# Side-chain swaps in a minibinder against a rubrerythrin-domain protein

The target is a rubrerythrin diiron-binding domain-containing protein from Erysipelotrichales.

Target sequence: MMILDDISSINGKMTMVNQFLYSVTILKHKEPDLSSSLENILNDELKQLKILMELVLTLGGDPRLWTYHNDQCDYWSPAYLNYPVSIAIIIDTLIKQNYLATKTYTNQIISTKNNRIKTVLNQLISDEKQHLIILKNWETKLVRKSN

Starting minibinder sequence: GFEVYDVDIEYNGIKASLFVLLDEEDDEDDNTITIDGLGLLREDDTVVYVEQLDKTLDKDDFEDEIEKFVNSLIKEAIKILKELDEQ

Predicted structure:
Amino acid sequence: MMILDDISSINGKMTMVNQFLYSVTILKHKEPDLSSSLENILNDELKQLKILMELVLTLGGDPRLWTYHNDQCDYWSPAYLNYPVSIAIIIDTLIKQNYLATKTYTNQIISTKNNRIKTVLNQLISDEKQHLIILKNWETKLVRKSN
Amino acid sequence: GFEVYDVDIEYNGIKASLFVLLDEEDDEDDNTITIDGLGLLREDDTVVYVEQLDKTLDKDDFEDEIEKFVNSLIKEAIKILKELDEQ
Repeated sequence: MMILDDISSINGKMTMVNQFLYSVTILKHKEPDLSSSLENILNDELKQLKILMELVLTLGGDPRLWTYHNDQCDYWSPAYLNYPVSIAIIIDTLIKQNYLATKTYTNQIISTKNNRIKTVLNQLISDEKQHLIILKNWETKLVRKSN
Repeated sequence: GFEVYDVDIEYNGIKASLFVLLDEEDDEDDNTITIDGLGLLREDDTVVYVEQLDKTLDKDDFEDEIEKFVNSLIKEAIKILKELDEQ
């Protein structure tokens, strides 16, 4: 089920939520304004995770943190996370995750005939584009600061 | 990958940035760039407006077309900032 991949795959929402949570936590004292901005995004990502889990249930699935590929069951793992040490790499990691999610949702909309799925994924795309704008703005600020 | 085009605007002492989200294909045979969306950010980096777009431009025309597009939006961006100030 594509929605299970959207939750529990290596590039899924559970990875994104935890990647933001880690980033917020390690930046809290060093870069409080950045940490606060990332926390607002984290709250949105958590709402999206809840929406996807409810969608799985509505479609008759079990919203455990699992997915299937070729009859193999894979559970979500914290091993999917990255632990960058520099602020620039932290932001770049979040941008790349957000970009990949946006492209995944776009491709899934093309491949599905289910209008409920399309509606949810279009909403997620809109939210992720907002987040990308915020993240790119922070990336720009870091370039200006280092000059 | 994603790039941004941004323009700073100001209404009645309130400063904001109009961001245009761009998707540029890495394929060297692809001479296009796509406007994927736009947003209006306040000084505190909160997003107060977004619009999804899907407009593909030829890269050769990009600089002229993006400026015309952004200029056409400035009046609407100022209207949005005015409405938020009145809340």

Every structure and binding outcome described here is predicted by computer, and none has been measured in a laboratory.

## Round 1: D6R

Problem: The template, meaning the best design so far, is initially the starting binder, whose placement on the target is too uncertain to assign contacts. What happens when D6, in its first strand, becomes arginine?

Solution: Computed binding goes down, and the placement stays uncertain. The swap reverses a charge, but no contact explains the loss. D6 stays.

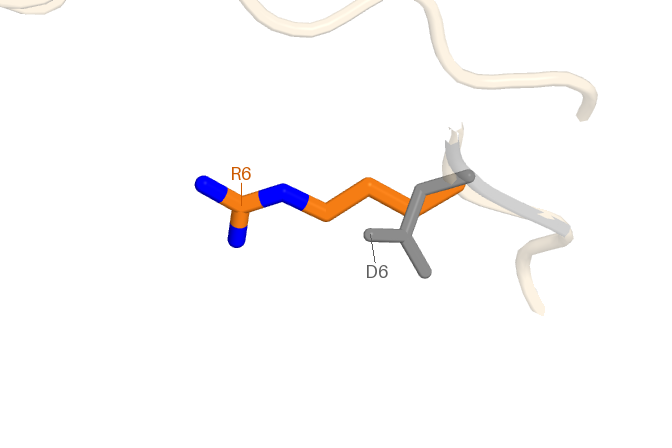
D6R is shown with the old side chain gray and the new one orange; target residues, blue in these close-ups, are too distant to appear here. Dashes in these pictures mark polar contacts in a single prediction; some don't hold up in repeat predictions, and the text doesn't count them.

## Round 2: V4W

Problem: The binder's V4, also in the first strand, has no known partner. How does the much larger tryptophan fare?

Solution: The variant is inferior by the score and is dropped. It finds no reliable docking position, so excess bulk is only a guess at the cause.

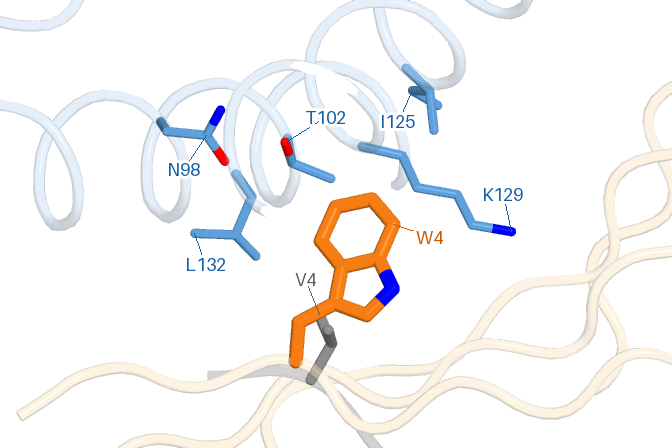
V4W is shown with target residues N98, T102, I125, K129 and L132.

## Round 3: V7I

Problem: Isoleucine adds one carbon to the binder's V7, a first-strand residue with undetermined contacts. What is the effect?

Solution: Computed binding falls, so V7 remains. The complex is still unresolved and offers no explanation.

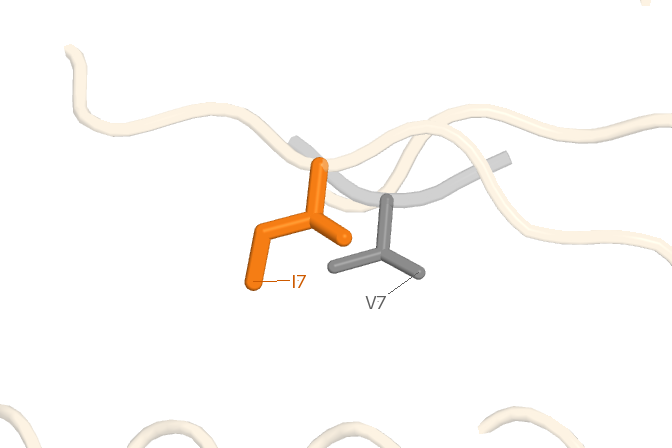
V7I is shown with no target residue close enough to draw.

## Round 4: D45N

Problem: D45 lies in a binder loop and has no assignable contacts. What follows when asparagine removes its charge while keeping its shape?

Solution: The score is about the same, and the template stands. N45 only grazes the target's S126, probably too lightly to matter.

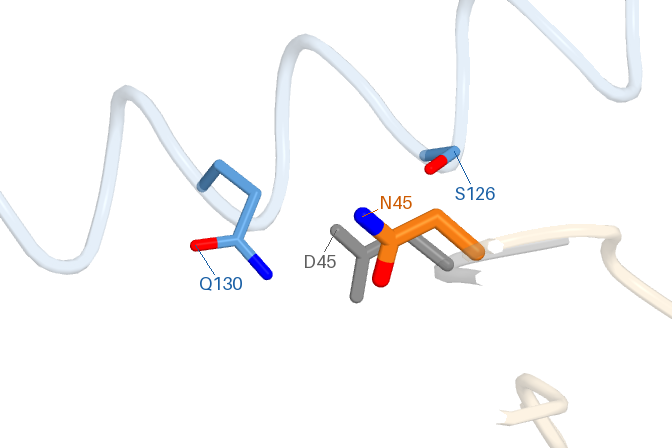
D45N appears with target residues S126 and Q130.

## Round 5: L21Y

Problem: The partners of L21, in the binder's second strand, are uncertain. How does tyrosine compare?

Solution: It is inferior by the score, and L21 stays. No dependable contacts emerge, though a larger ring with a polar tip may suit this position less well than a purely hydrocarbon side chain.

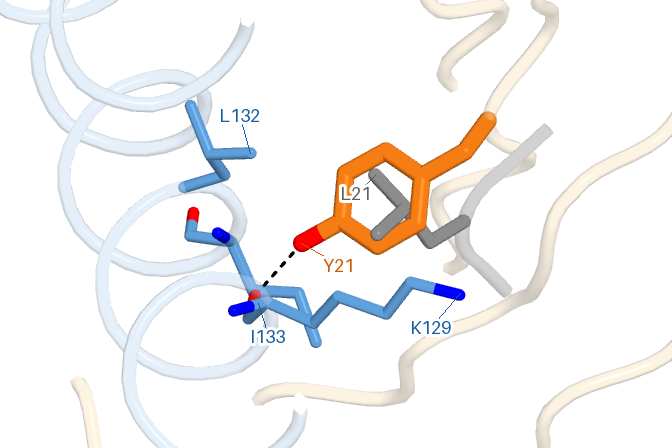
L21Y is drawn with the target's K129, L132 and I133.

## Round 6: F2R

Problem: The binder's F2 is an aromatic first-strand residue with no established contacts. What does positively charged arginine do here?

Solution: Computed binding goes down, and the swap is discarded. The binder remains unsettled on the target. Losing a hydrophobic side chain is a possible cause, but no contact confirms it.

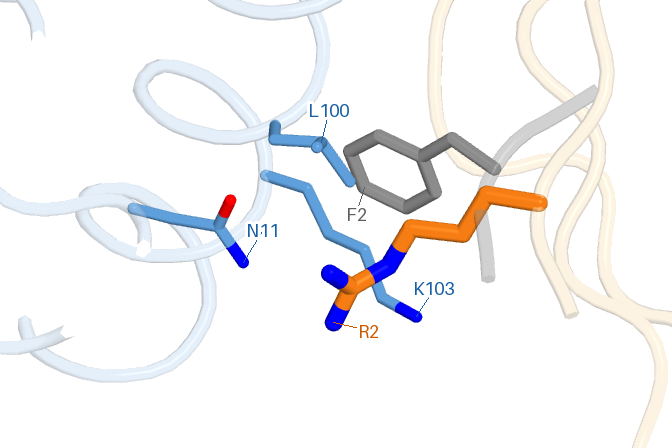
F2R is shown with target residues N11, L100 and K103.

## Round 7: F2L

Problem: The same F2, its partners still undefined, now becomes leucine. How does a nonpolar side chain without a ring fare?

Solution: Computed binding is essentially unchanged, so the template keeps F2. L2 rests against the target's Y99 and L132. Taken with F2R, this suggests that hydrophobic character matters more here than the ring itself.

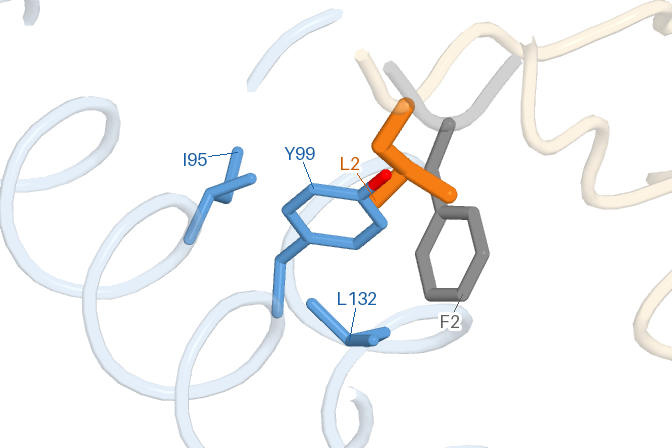
F2L appears with the target's I95, Y99 and L132.

## Round 8: E25D

Problem: E25, in a binder loop, has no identifiable partner. What happens when aspartate holds the same charge on a shorter side chain?

Solution: The variant is probably inferior by the score, and E25 stays. Reduced reach could be responsible, but the modelled complex is too uncertain to tell.

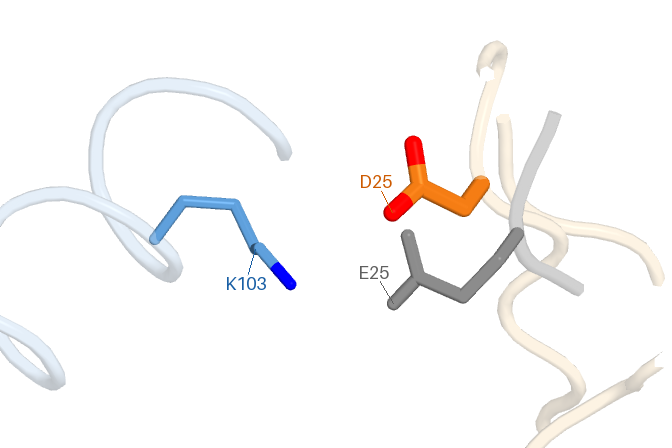
E25D is shown with the target's K103.

## Round 9: V50N

Problem: The binder's V50 sits in the fourth strand, with contacts unknown. How does asparagine, polar and of similar size, compare?

Solution: The two are about level by the score, and V50 remains. N50 forms a hydrogen bond to the target's Q130. That bond may merely repay the cost of taking both amides away from water.

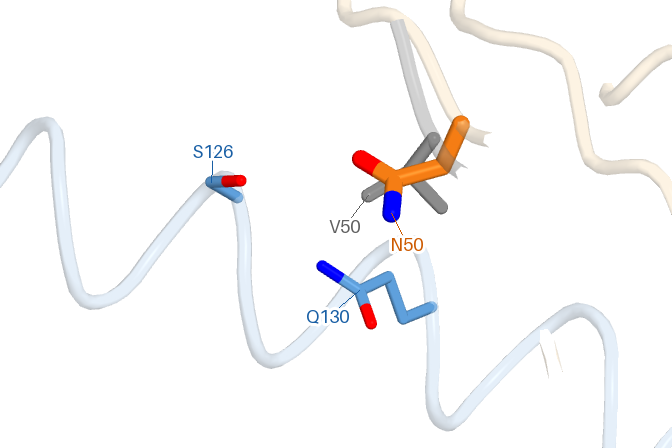
V50N is drawn with target residues S126 and Q130.

## Round 10: F19Q

Problem: F19, in the binder's second strand, has no reliable contacts to report. What comes of trading its ring for the amide of glutamine?

Solution: Computed binding drops, so F19 is retained. Lost nonpolar surface may be the reason, although there is no settled interface to check this against.

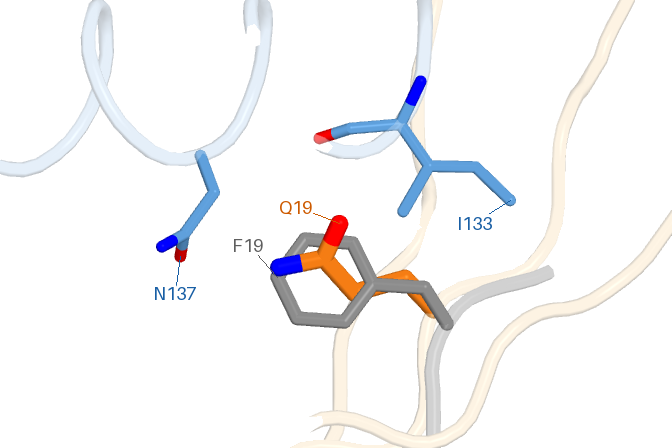
F19Q appears with target residues I133 and N137.

## Round 11: V4T

Problem: Threonine replaces one methyl group of the binder's first-strand V4, whose contacts are undefined, with a hydroxyl. What is the effect?

Solution: Computed binding goes up sharply, and the V4T design becomes the template. The binder now has a well-defined predicted position, with T4 lying against the target's K136.

Threonine keeps the compact, branched shape that suits a strand, which tryptophan lacks, and its polarity may be more comfortable beside a lysine. That contact alone does not explain so large a gain.

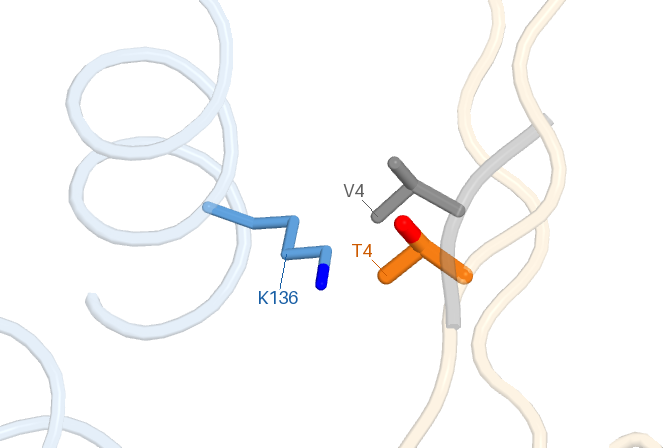
V4T is shown with the target's K136.

## Round 12: F19N

Problem: In the new template, the binder's F19 presses against I133, K136 and N137 on a target helix. What happens with asparagine in its place?

Solution: The variant is far inferior by the score and is set aside. It no longer docks in a definite way. As with glutamine, a polar amide probably cannot replace the broad ring that covers I133.

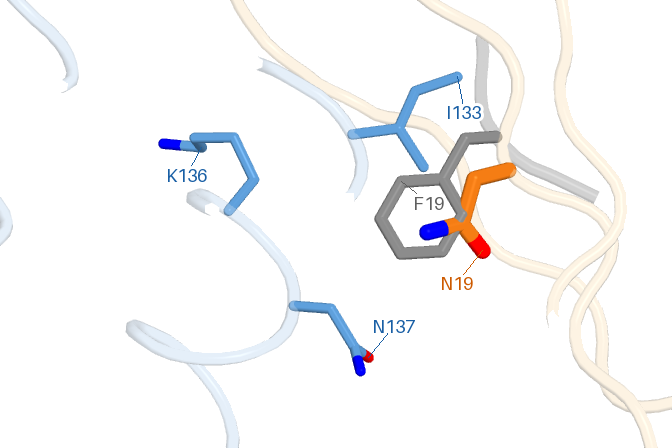
F19N is drawn with the target's I133, K136 and N137.

## Round 13: V50Y

Problem: The binder's fourth-strand V50 now touches the target's Q130. How does a large aromatic tyrosine fare there?

Solution: Computed binding goes down steeply, and V50 stays. Y50 contacts the target's K129, Q130 and I133, and the interface shifts elsewhere. The binder's D36 gains packing and a salt bridge with target K129 but loses its backbone hydrogen bond to it, while binder D45 gains a hydrogen bond to target W138. The binder's F2 and D23 lose their packing against target I95 and Y99, respectively.

Since the smaller asparagine is tolerated in the starting design, bulk is the likely problem. The ring may push the binder out of position, so that its new contacts cost more valuable ones.

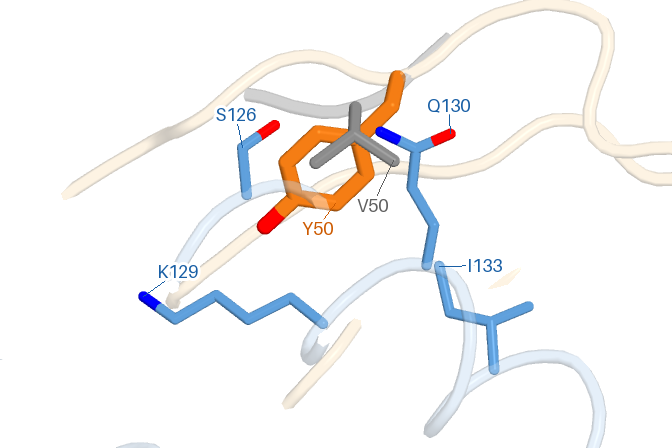
V50Y appears with target residues S126, K129, Q130 and I133.

## Round 14: L21Q

Problem: L21, in the template's second strand, nestles against the target's K129 and I133. What does polar glutamine do in that spot?

Solution: It is far inferior by the score, so L21 is kept. The binder's placement becomes uncertain. Leucine plausibly matches I133 and the hydrocarbon stem of K129, whereas both glutamine and tyrosine bring polar groups to that surface.

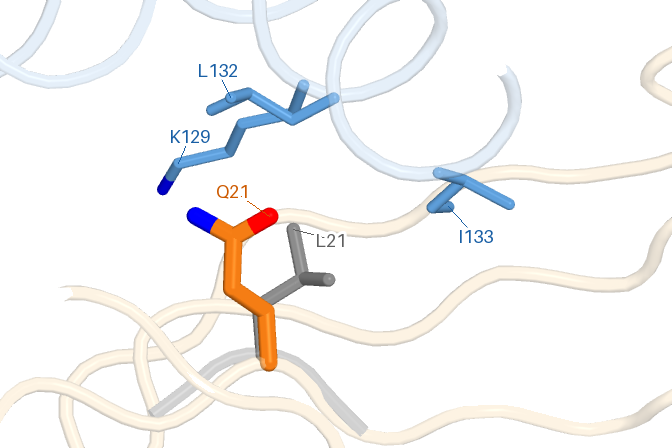
L21Q is shown with target residues K129, L132 and I133.

## Round 15: E3D

Problem: The binder's first-strand E3 forms a salt bridge with the target's K136. What follows when aspartate shortens it by one carbon?

Solution: The variant is superior by the score and becomes the template, now carrying E3D and V4T. D3 keeps the salt bridge to K136, so the contacts show no obvious source for the gain. A shorter side chain may give up less freedom of movement when it pairs with the lysine.

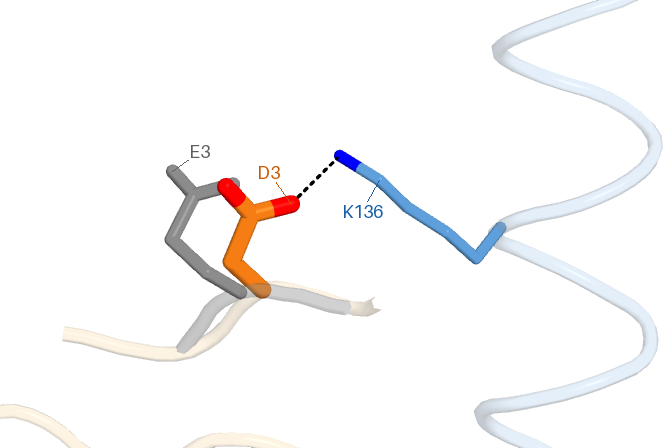
E3D is drawn with the target's K136.

## Round 16: F19N

Problem: With E3D in place, the binder's second-strand F19 lies against target I133 and N137. How does asparagine fare in this setting?

Solution: Computed binding again falls a long way, and F19 stays. The variant has no dependable position on the target. Losses with an amide here in each template suggest that the interface relies on the ring's nonpolar surface.

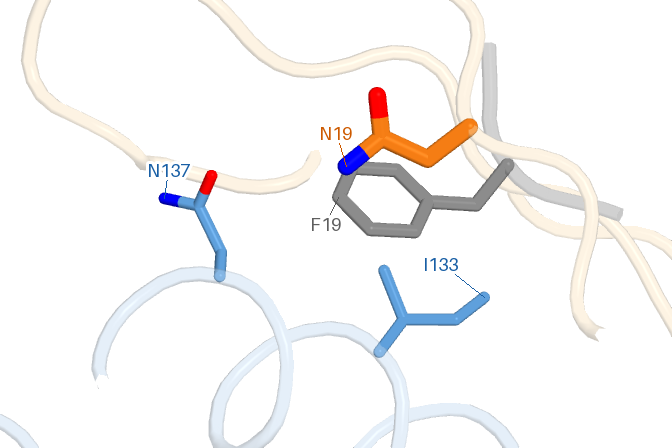
F19N appears with the target's I133 and N137.

## Round 17: G37Y

Problem: G37, in the binder's third strand, makes no consistent contact with the target. What happens when it gains a tyrosine side chain?

Solution: The result is far inferior by the score, and G37 remains. The complex loses its defined arrangement, leaving no contacts to interpret. There may be no room for a ring, or the backbone may need a shape that glycine adopts more easily.

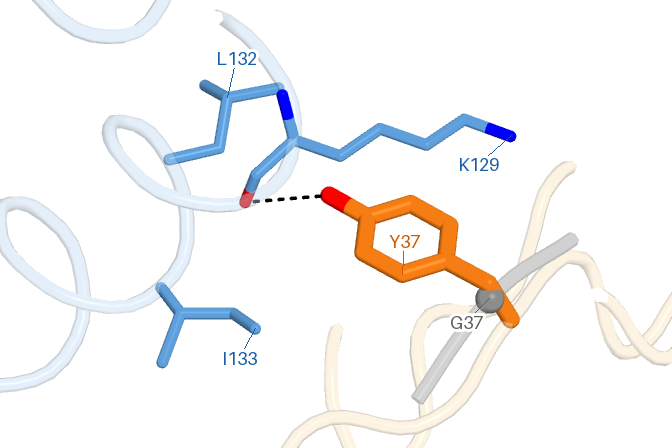
G37Y is shown with target residues K129, L132 and I133.

## Round 18: D45L

Problem: The template's loop residue D45 makes a hydrogen bond to the target's W138. How does leucine, similarly branched but nonpolar, compare?

Solution: Computed binding goes down greatly, so D45 is retained. The binder can no longer be placed reliably. Leucine's side chain cannot form hydrogen bonds, while that of asparagine, tolerated in the starting design, can. Polarity may therefore matter more than charge, although the two swaps are made on different templates.

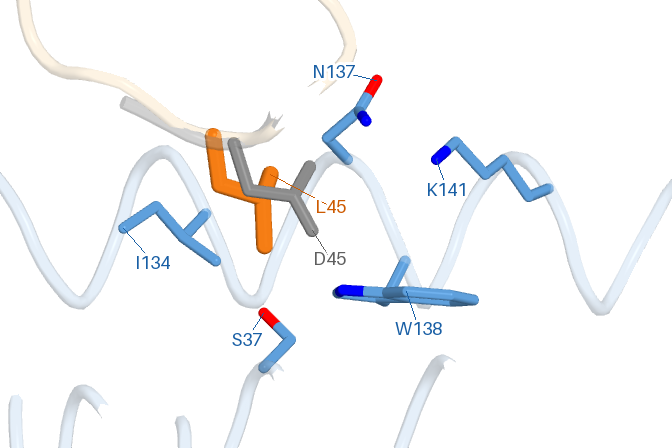
D45L is drawn with the target's S37, I134, N137, W138 and K141.

## Round 19: E24Y

Problem: E24, in the binder's second strand, has no lasting contact with the target. What does tyrosine change?

Solution: Computed binding holds about steady, and the template keeps E24. Y24 just brushes the target's Y99, and the binder's G1 gains a backbone hydrogen bond to the same residue. These contacts seem too peripheral to make a difference.

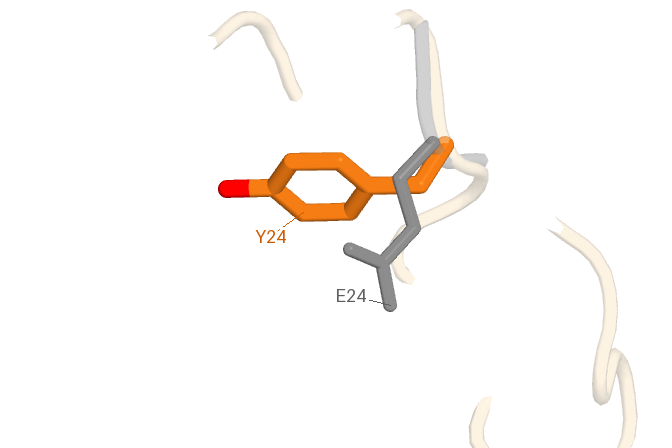
E24Y is shown without target residues, as none is near enough to draw.

## The final design: E3D and V4T

The best design carries E3D and V4T. It is far superior to the start by the score, and its interface is predicted with confidence.

Final sequence: GFDTYDVDIEYNGIKASLFVLLDEEDDEDDNTITIDGLGLLREDDTVVYVEQLDKTLDKDDFEDEIEKFVNSLIKEAIKILKELDEQ

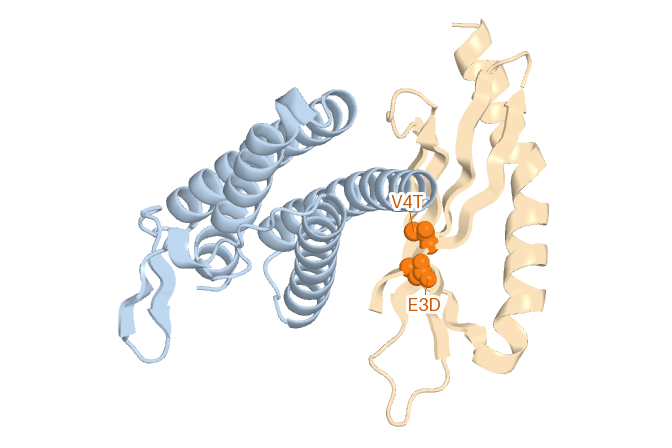
The whole final complex has the target in pale blue and the binder in pale orange, with the changed side chains, D3 and T4, as orange spheres.

## What this target wants from a binder

The predictions favor binder strands laid against the target's helices, with nonpolar side chains gathered around target I133. The binder's F19 covers I133 and N137, and its L21 meets K129 and I133. Every replacement tried at these two positions lowers computed binding. Binder L41 and V47 also touch I133, though neither is tested. At binder position 2, a hydrophobic residue appears to suit the target's I95, Y99 and L132.

Beside target K136, the predictions favor short polar side chains: aspartate at binder position 3 for the salt bridge, and threonine at position 4, the source of the largest gain. They also favor a hydrogen-bonding residue at binder position 45, facing target W138. In the final model, the binder's acidic D23 and E25 pair with target K103, D23 also hydrogen-bonds to target Y99, and target K129 makes a hydrogen bond with binder Q52 and a backbone hydrogen bond with binder D36.

The changes to avoid, according to the predictions, are polar replacements for the binder's F19 and L21, arginine at positions 2 and 6, isoleucine at 7, leucine at 45, probably a shorter acid at 25, and large aromatic rings at 4, 37 and 50. Overall, they favor keeping the hydrophobic centre intact and fitting compact polar side chains around it.